# Editing a minibinder against a Spiroplasma DJ-1/PfpI domain-containing protein

The target is a DJ-1/PfpI domain-containing protein from Spiroplasma.

Target sequence: MKFALFLAPGFEEGEAIITTDVLRRGGEHVELISITNDLEVKSVHDVTIKADKLLADVKYEQYIGYILPGGRVGVENLMKSEIVKDWLIRANQEEKTIAAVCAAPQILGHLGILDNREATSYPGCTSGMEKAIYNDEMAAITDGHIITGASVGSTMNFALAIADKILGAEKVLALQNELVIRD

Starting binder: SERERTRARLERALRRFRELAGSEDFSPFQFKNYVKYVLYLFRALGDDEGERRFAAYALEVLPRVLARQ

Here is the predicted structure of the unmutated complex.
Amino acid sequence: MKFALFLAPGFEEGEAIITTDVLRRGGEHVELISITNDLEVKSVHDVTIKADKLLADVKYEQYIGYILPGGRVGVENLMKSEIVKDWLIRANQEEKTIAAVCAAPQILGHLGILDNREATSYPGCTSGMEKAIYNDEMAAITDGHIITGASVGSTMNFALAIADKILGAEKVLALQNELVIRD
Amino acid sequence: SERERTRARLERALRRFRELAGSEDFSPFQFKNYVKYVLYLFRALGDDEGERRFAAYALEVLPRVLARQ
Repeated sequence: MKFALFLAPGFEEGEAIITTDVLRRGGEHVELISITNDLEVKSVHDVTIKADKLLADVKYEQYIGYILPGGRVGVENLMKSEIVKDWLIRANQEEKTIAAVCAAPQILGHLGILDNREATSYPGCTSGMEKAIYNDEMAAITDGHIITGASVGSTMNFALAIADKILGAEKVLALQNELVIRD
Repeated sequence: SERERTRARLERALRRFRELAGSEDFSPFQFKNYVKYVLYLFRALGDDEGERRFAAYALEVLPRVLARQ
């Protein structure tokens, strides 16, 4: 069983790749899923990443959790995907892990997933999050099965919050040491 | 006001911290992140005594957080 990390045109490449690096290093199966008909997806800063699979070629049942990178344009494109939105609604109902960083928490907000949940996002990117318990200081927040992170600069903490949720504290400590995390 | 919003955030953060402290799910990672946040809020309010009291409370909770590993 594996995690799906959605790639849409205009995604924030640092957020997607750092999260993938950290989770794969911790032993988690993370698949990069293009929401387009092309495996090659261009980031907001013109980095082209080849996804592992197309959304059209995979099934919801293959994944135990979902990760949404930011990037304003990337988030706009994710919001246009009825399949992505349907999967997120279903994943929330089934309490599968859903993680969103930067502008992407707004997607969860618009779907009602953040109502009465503690959440963060990129400063000013709070559309749809009016019923969330907003936290504008922490790099990442876990509330139940929902994990939110602030920005590309927060992505290490965001990825470690996911690892903490799914791999447990011993793995996170080992991972921090391997990553040479110095606080 | 901004001060009133900060106090509301502090009260929620303290409630959340106590909930986590009583649960099996309060990892050292979450503990560290929440301690930093609560201390930030006390400092934003200029509440030095509250900050010191919370720091002492957090130190009382820490052994249980580490023992859950």

All structures and binding effects described here come from computation, and none has been measured.

Step 1. F29R changes a residue in the binder's second helix that rests against the target's N157, L160, A161, D164 and V172. The result is a poorer predicted binder. Arginine hydrogen-bonds to N157 and Q176 and still lies against L160 and D164, but loses A161 and V172. This largely nonpolar patch probably suits a hydrophobic side chain better than a charged one.

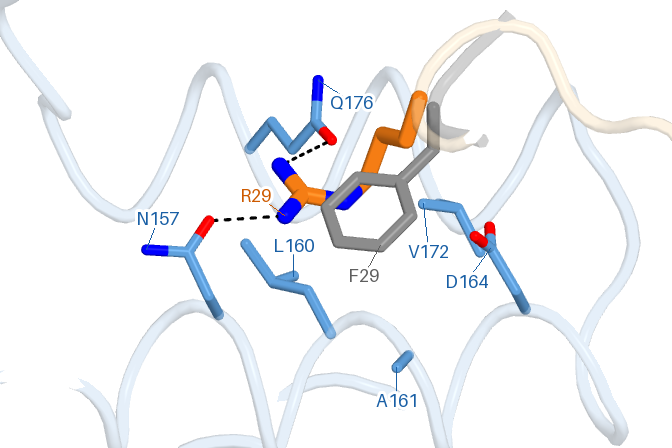
F29R beside target N157, L160, A161, D164, V172 and Q176, with the old side chain gray, the new one orange and target residues blue. Throughout, dashed lines are the polar contacts of just the one model drawn; the description keeps to bonds found in a majority of the models.

Step 2. R9F/P28S replaces a first-helix arginine that forms a salt bridge with target D136, and a second-helix proline that grazes target A169. The modelled interface deteriorates. F9 only brushes target Y134, S28 makes no lasting contact, and binder Y34 loses its hydrogen bond to target E118. Losing the charge pair may matter, though its effect cannot be separated from that of removing the proline.

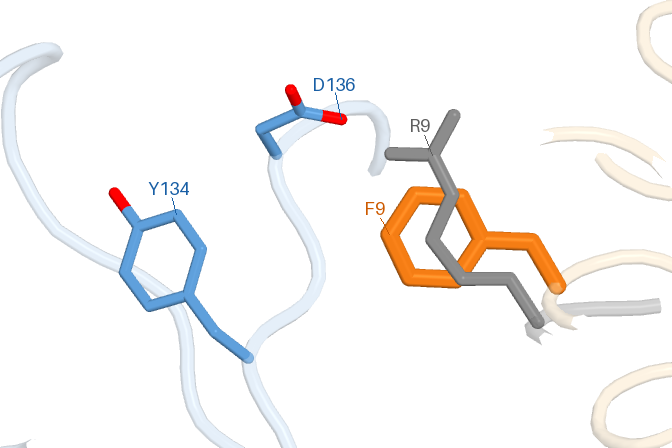
R9F with target Y134 and D136.

Step 3. N33E/Y34A alters neighbors in the second helix. N33 hydrogen-bonds to target N157, while Y34 hydrogen-bonds to target E118 and leans on both it and M138. Predicted binding weakens. E33 only skims M138 and N157, and A34 has no steady partner. Plausible causes are the loss of the tyrosine's reach and the added negative charge near an acidic surface.

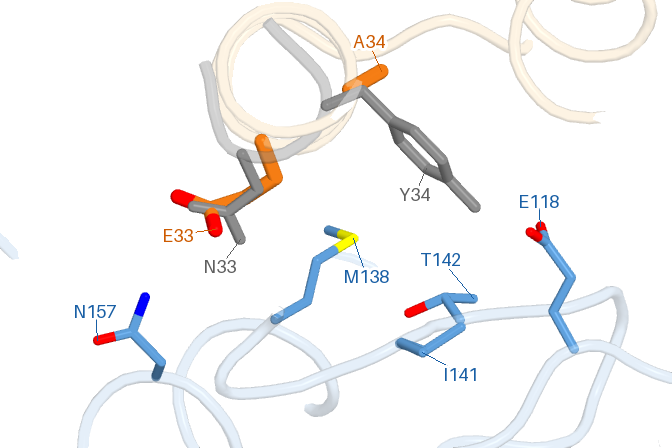
N33E/Y34A with target E118, M138, I141, T142 and N157.

Step 4. Y34R changes only the tyrosine that contacts target E118 and M138. This design is a better predicted binder and becomes the parent sequence. Arginine forms a salt bridge with E118 while still lying against M138, and binder R9 gains a salt bridge with target E137. The likely advantage is a side chain long enough to cover the methionine, with a positive tip for the glutamate.

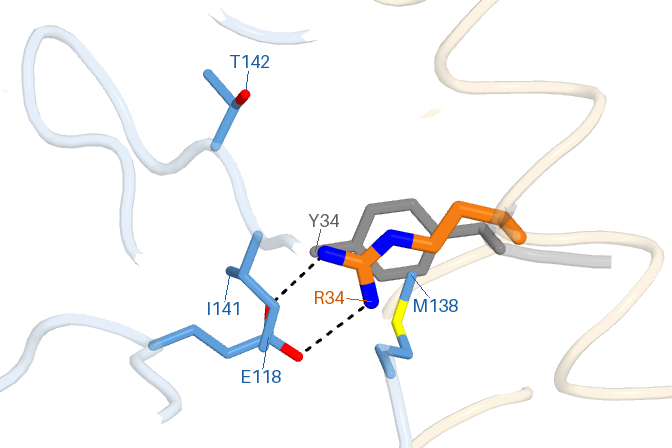
Y34R with target E118, M138, I141 and T142.

Step 5. F29I/R34E replaces both the ring on the target's L160 patch and the arginine paired with target E118. The modelled interface deteriorates sharply, and the binder can no longer be placed reliably. There are thus no new contacts to interpret. Repulsion between E34 and E118 is a reasonable suspect, but the isoleucine may contribute.

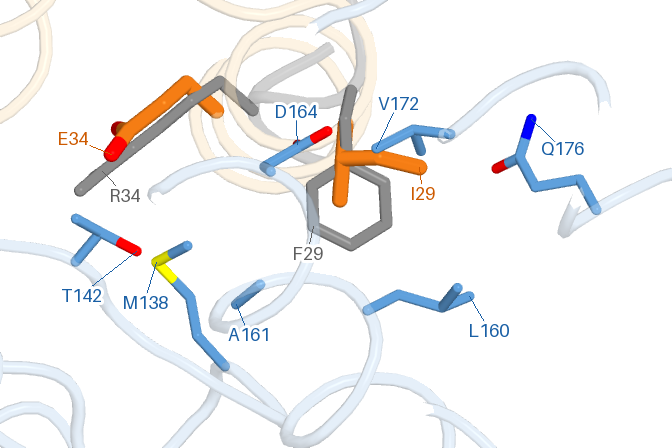
F29I/R34E with target M138, T142, L160, A161, D164 and V172.

Step 6. F29L swaps the ring that covers target L160, A161, D164 and V172 for a smaller hydrophobic group. Predicted binding is about the same, and the parent sequence stays. Leucine keeps L160 and D164, while binder N33 loses its hydrogen bond to target N157. An aromatic ring appears not to be essential here.

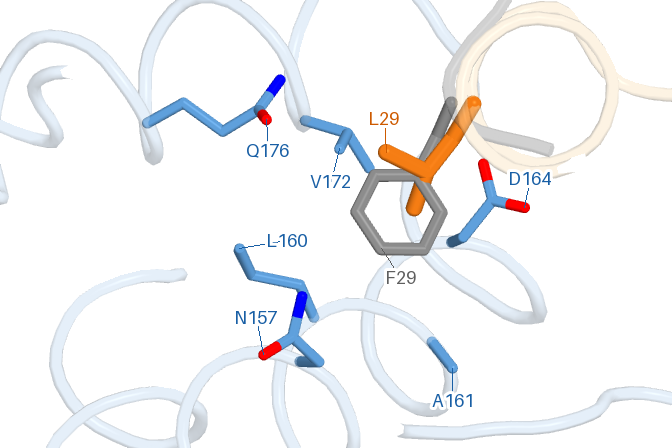
F29L with target N157, L160, A161, D164, V172 and Q176.

Step 7. R12Y/F29V edits a first-helix arginine that just reaches target I133, along with the phenylalanine on the L160 patch. The modelled interface holds level, so neither edit is kept. Y12 settles against target E118 and I133. V29 contacts L160, A161 and D164, with a backbone hydrogen bond to D164. Binder R34 leaves target M138 and hydrogen-bonds to the backbone of T142. Gains and losses may cancel.

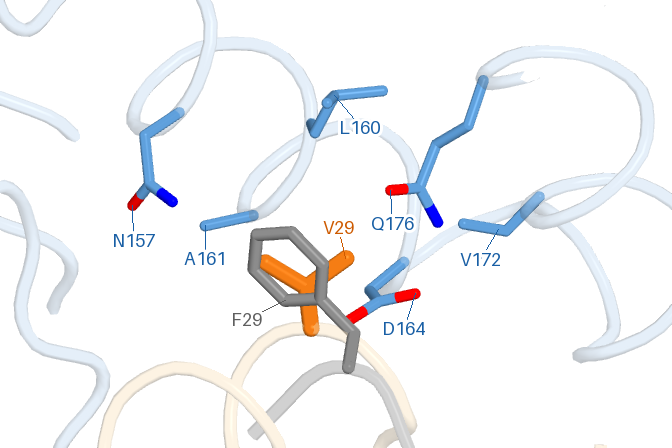
F29V with target N157, L160, A161, D164, V172 and Q176.

Step 8. N33L removes the second-helix amide that hydrogen-bonds to target N157. The design is neither a better nor a poorer predicted binder, and the edit is dropped. Leucine makes only glancing contact with target M138, A140 and N157, which suggests that the hydrogen bond is dispensable.

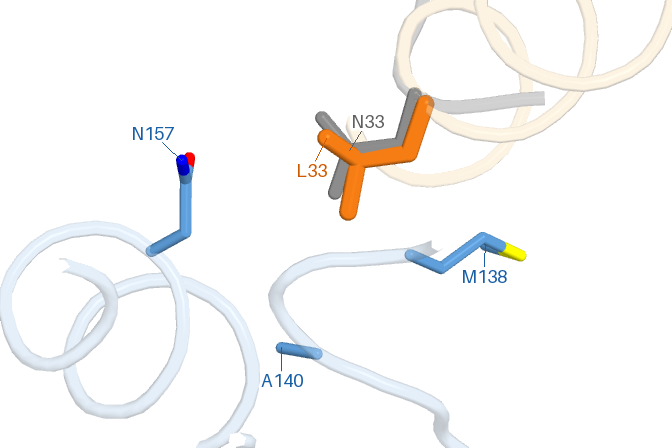
N33L with target M138, A140 and N157.

Step 9. F29N puts a small polar residue in place of the ring lying on target L160, A161, D164 and V172. A poorer predicted binder results. Asparagine touches D164 and hydrogen-bonds to Q176, but leaves the nonpolar residues, and binder N33 loses its bond to target N157. As with arginine, polar bonding seems not to repay the lost hydrophobic contact.

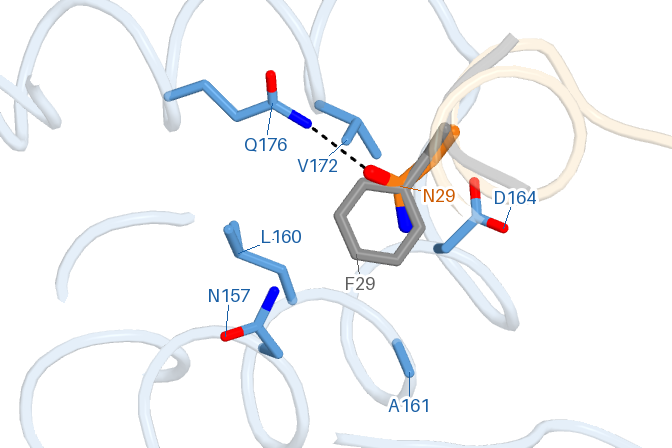
F29N with target N157, L160, A161, D164, V172 and Q176.

Step 10. R9Y/Y37H changes the arginine paired with target D136 and E137, and a second-helix tyrosine resting on target N135, E137 and M138. Predicted binding hardly moves, and the parent sequence is retained. Y9 lies against E137 without salt bridges, while H37 hydrogen-bonds to E137 and still touches M138. Either the charge at position 9 is not essential or the histidine compensates.

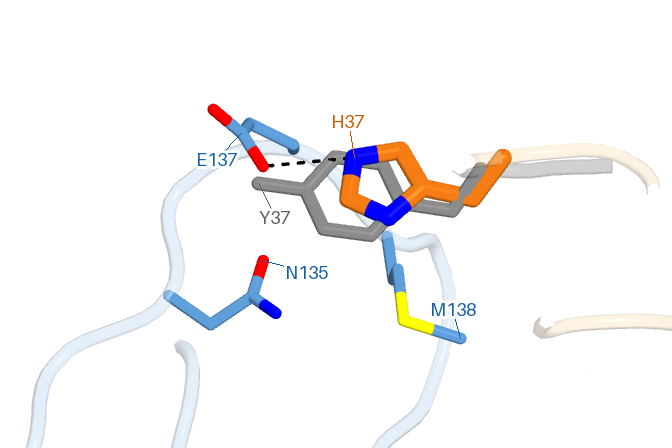
Y37H with target N135, E137 and M138.

Step 11. F29N/L41V again replaces the ring on the target's L160 patch, and shortens a second-helix leucine that grazes target E137. The design is a much poorer predicted binder. N29 behaves as in step 9, and V41 still grazes E137. The drop exceeds that of F29N alone, hinting at a cost from the valine that the contacts do not explain. Valine's lower preference for helices is one possibility.

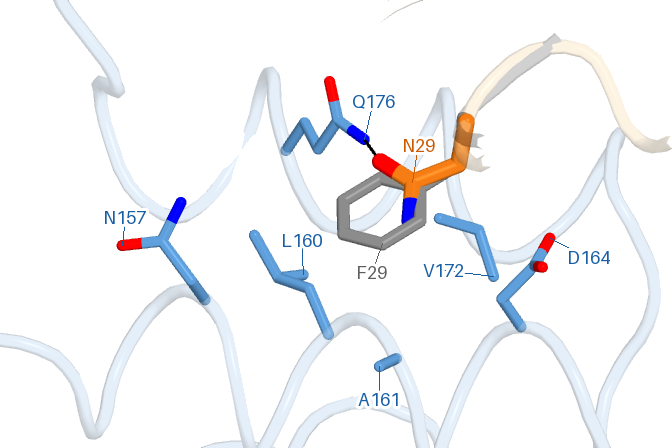
F29N with target N157, L160, A161, D164, V172 and Q176.

Step 12. R34Q/Y40N replaces the arginine that engages target E118 and M138, and a second-helix tyrosine at the fringe of target E137. The modelled interface deteriorates. Q34 only brushes M138, N40 has no stable contact, and binder R16 loses its salt bridge with target D143. Weaker charge pairing is the likely cause, though neither edit is tested alone.

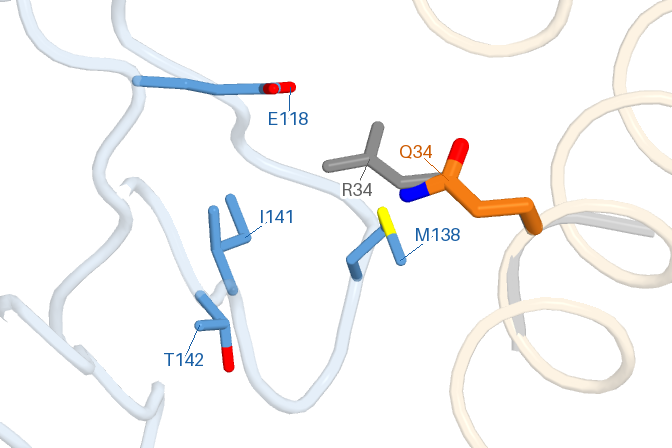
R34Q with target E118, M138, I141 and T142.

Step 13. R9K/Y37T edits the arginine bridging to target D136 and E137, and the tyrosine spread over target N135, E137 and M138. The modelled interface improves, and both edits enter the parent sequence. K9 keeps the D136 salt bridge and lies against E137, while T37 touches only M138. The contacts shrink, so they do not explain the gain, and neither edit can be credited alone.

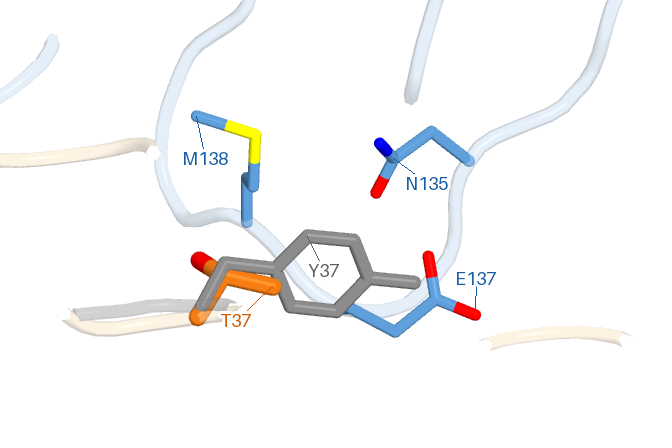
Y37T with target N135, E137 and M138.

Step 14. K9Y/F29M replaces the lysine paired with target D136 and the ring on the L160 patch. This is a far poorer predicted binder. Y9 keeps only target E137, M29 keeps only L160 and D164, and binder N33 loses its bond to target N157. Similar contact losses are tolerated separately in steps 6 and 10, so the cost may come from combining them, from methionine itself or from the changed parent sequence.

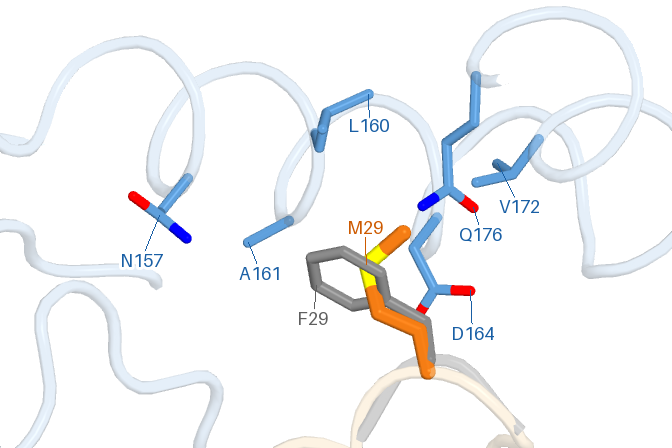
F29M with target N157, L160, A161, D164, V172 and Q176.

Step 15. R12G/F29H changes a first-helix arginine now skimming target E137, and the phenylalanine on target L160, A161, D164 and V172. The modelled interface deteriorates greatly. G12 has no steady contact, and H29 keeps all but V172. Such modest contact changes hardly account for the drop. Glycine may destabilize the helix, and histidine may be too polar for the patch.

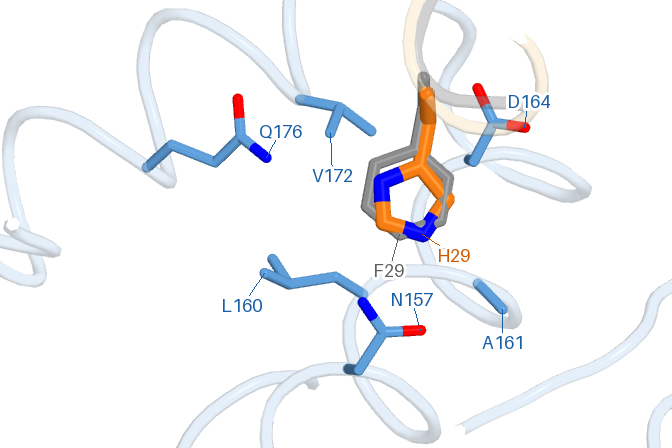
F29H with target N157, L160, A161, D164, V172 and Q176.

Step 16. R16N/R34K replaces a first-helix arginine that forms salt bridges with target E118 and D143, and the second-helix arginine engaging E118 and M138. Predicted binding falls steeply. N16 just reaches E118, and K34 keeps M138 but makes no salt bridge. Leaving E118 without either charged partner probably hurts, and in this pairing the shorter lysine does not reproduce arginine's reach.

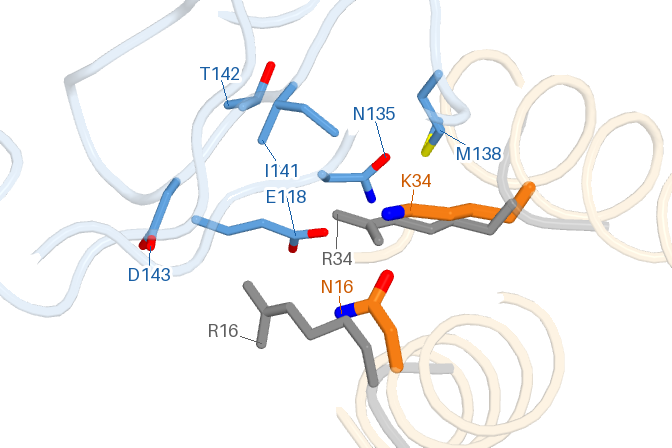
R16N/R34K with target E118, N135, M138, I141, T142 and D143.

Step 17. Y40R/L59E edits residues in the second and third helices, neither of which has steady target contact in the parent sequence. The outcome is a better predicted binder, and both edits are carried forward. R40 forms a salt bridge with target E137 and hydrogen-bonds to its backbone, while E59 makes no lasting contact. The arginine is the likelier source of the gain, although an indirect effect of E59 cannot be excluded.

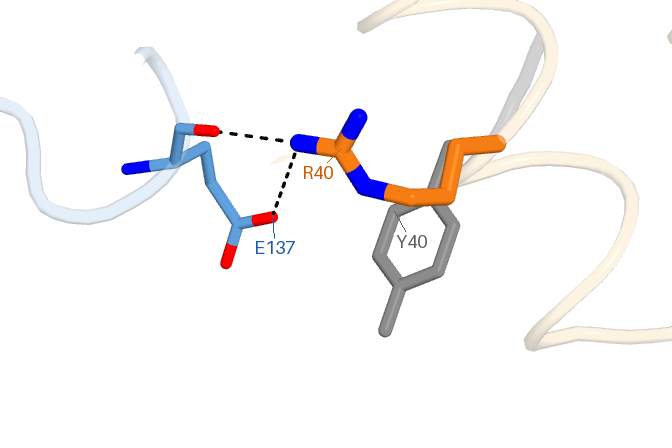
Y40R with target E137.

Step 18. V38I enlarges a second-helix residue that has no steady contact with the target. The modelled interface is essentially unchanged, and the parent sequence stands. Isoleucine finds no target partner either, which probably explains why the extra carbon matters so little.

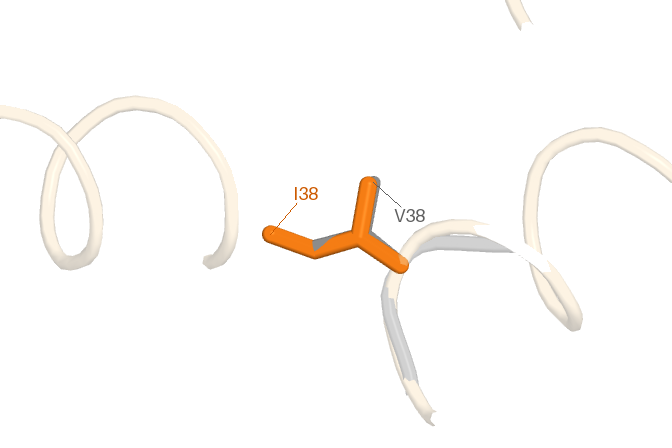
V38I, with no target residue close enough to be drawn.

The best design is that of step 17, carrying R9K/Y34R/Y37T/Y40R/L59E. It is a far better predicted binder than the start, and its interface is modelled with confidence.

Final binder: SERERTRAKLERALRRFRELAGSEDFSPFQFKNRVKTVLRLFRALGDDEGERRFAAYAEEVLPRVLARQ

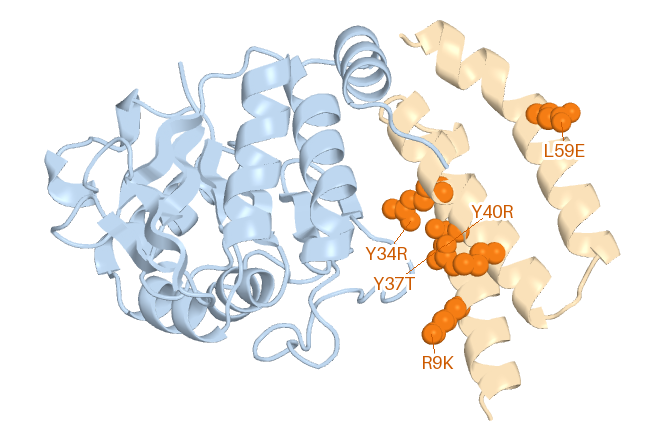
The whole final complex, with the target pale blue, the binder pale orange and side chains that differ from the start as orange spheres.

Against this target, the predictions favor positive side chains facing the acidic loops. The clearest case is arginine at binder position 34, which pairs with target E118 and covers M138. In the final model, binder R16 also pairs with E118, K9 with D136 and E137, and R40 with E137. Binder K32 and K36 pair with target D183, but are never edited. Position 37 needs no large ring, since threonine serves against target M138 when K9 accompanies it.

The predictions also favor a hydrophobic residue at binder position 29, against target L160, A161 and V172. Nothing tried there beats phenylalanine, though leucine roughly matches it, as does valine alongside R12Y. Hydrophobicity alone is no guarantee, because the double edits containing isoleucine or methionine fare much worse. Positions 33 and 38 tolerate leucine and isoleucine, respectively. The changes to avoid are polar or charged residues at position 29 and, judging from combined edits, acidic or short side chains at position 34 and the removal of both arginines facing target E118.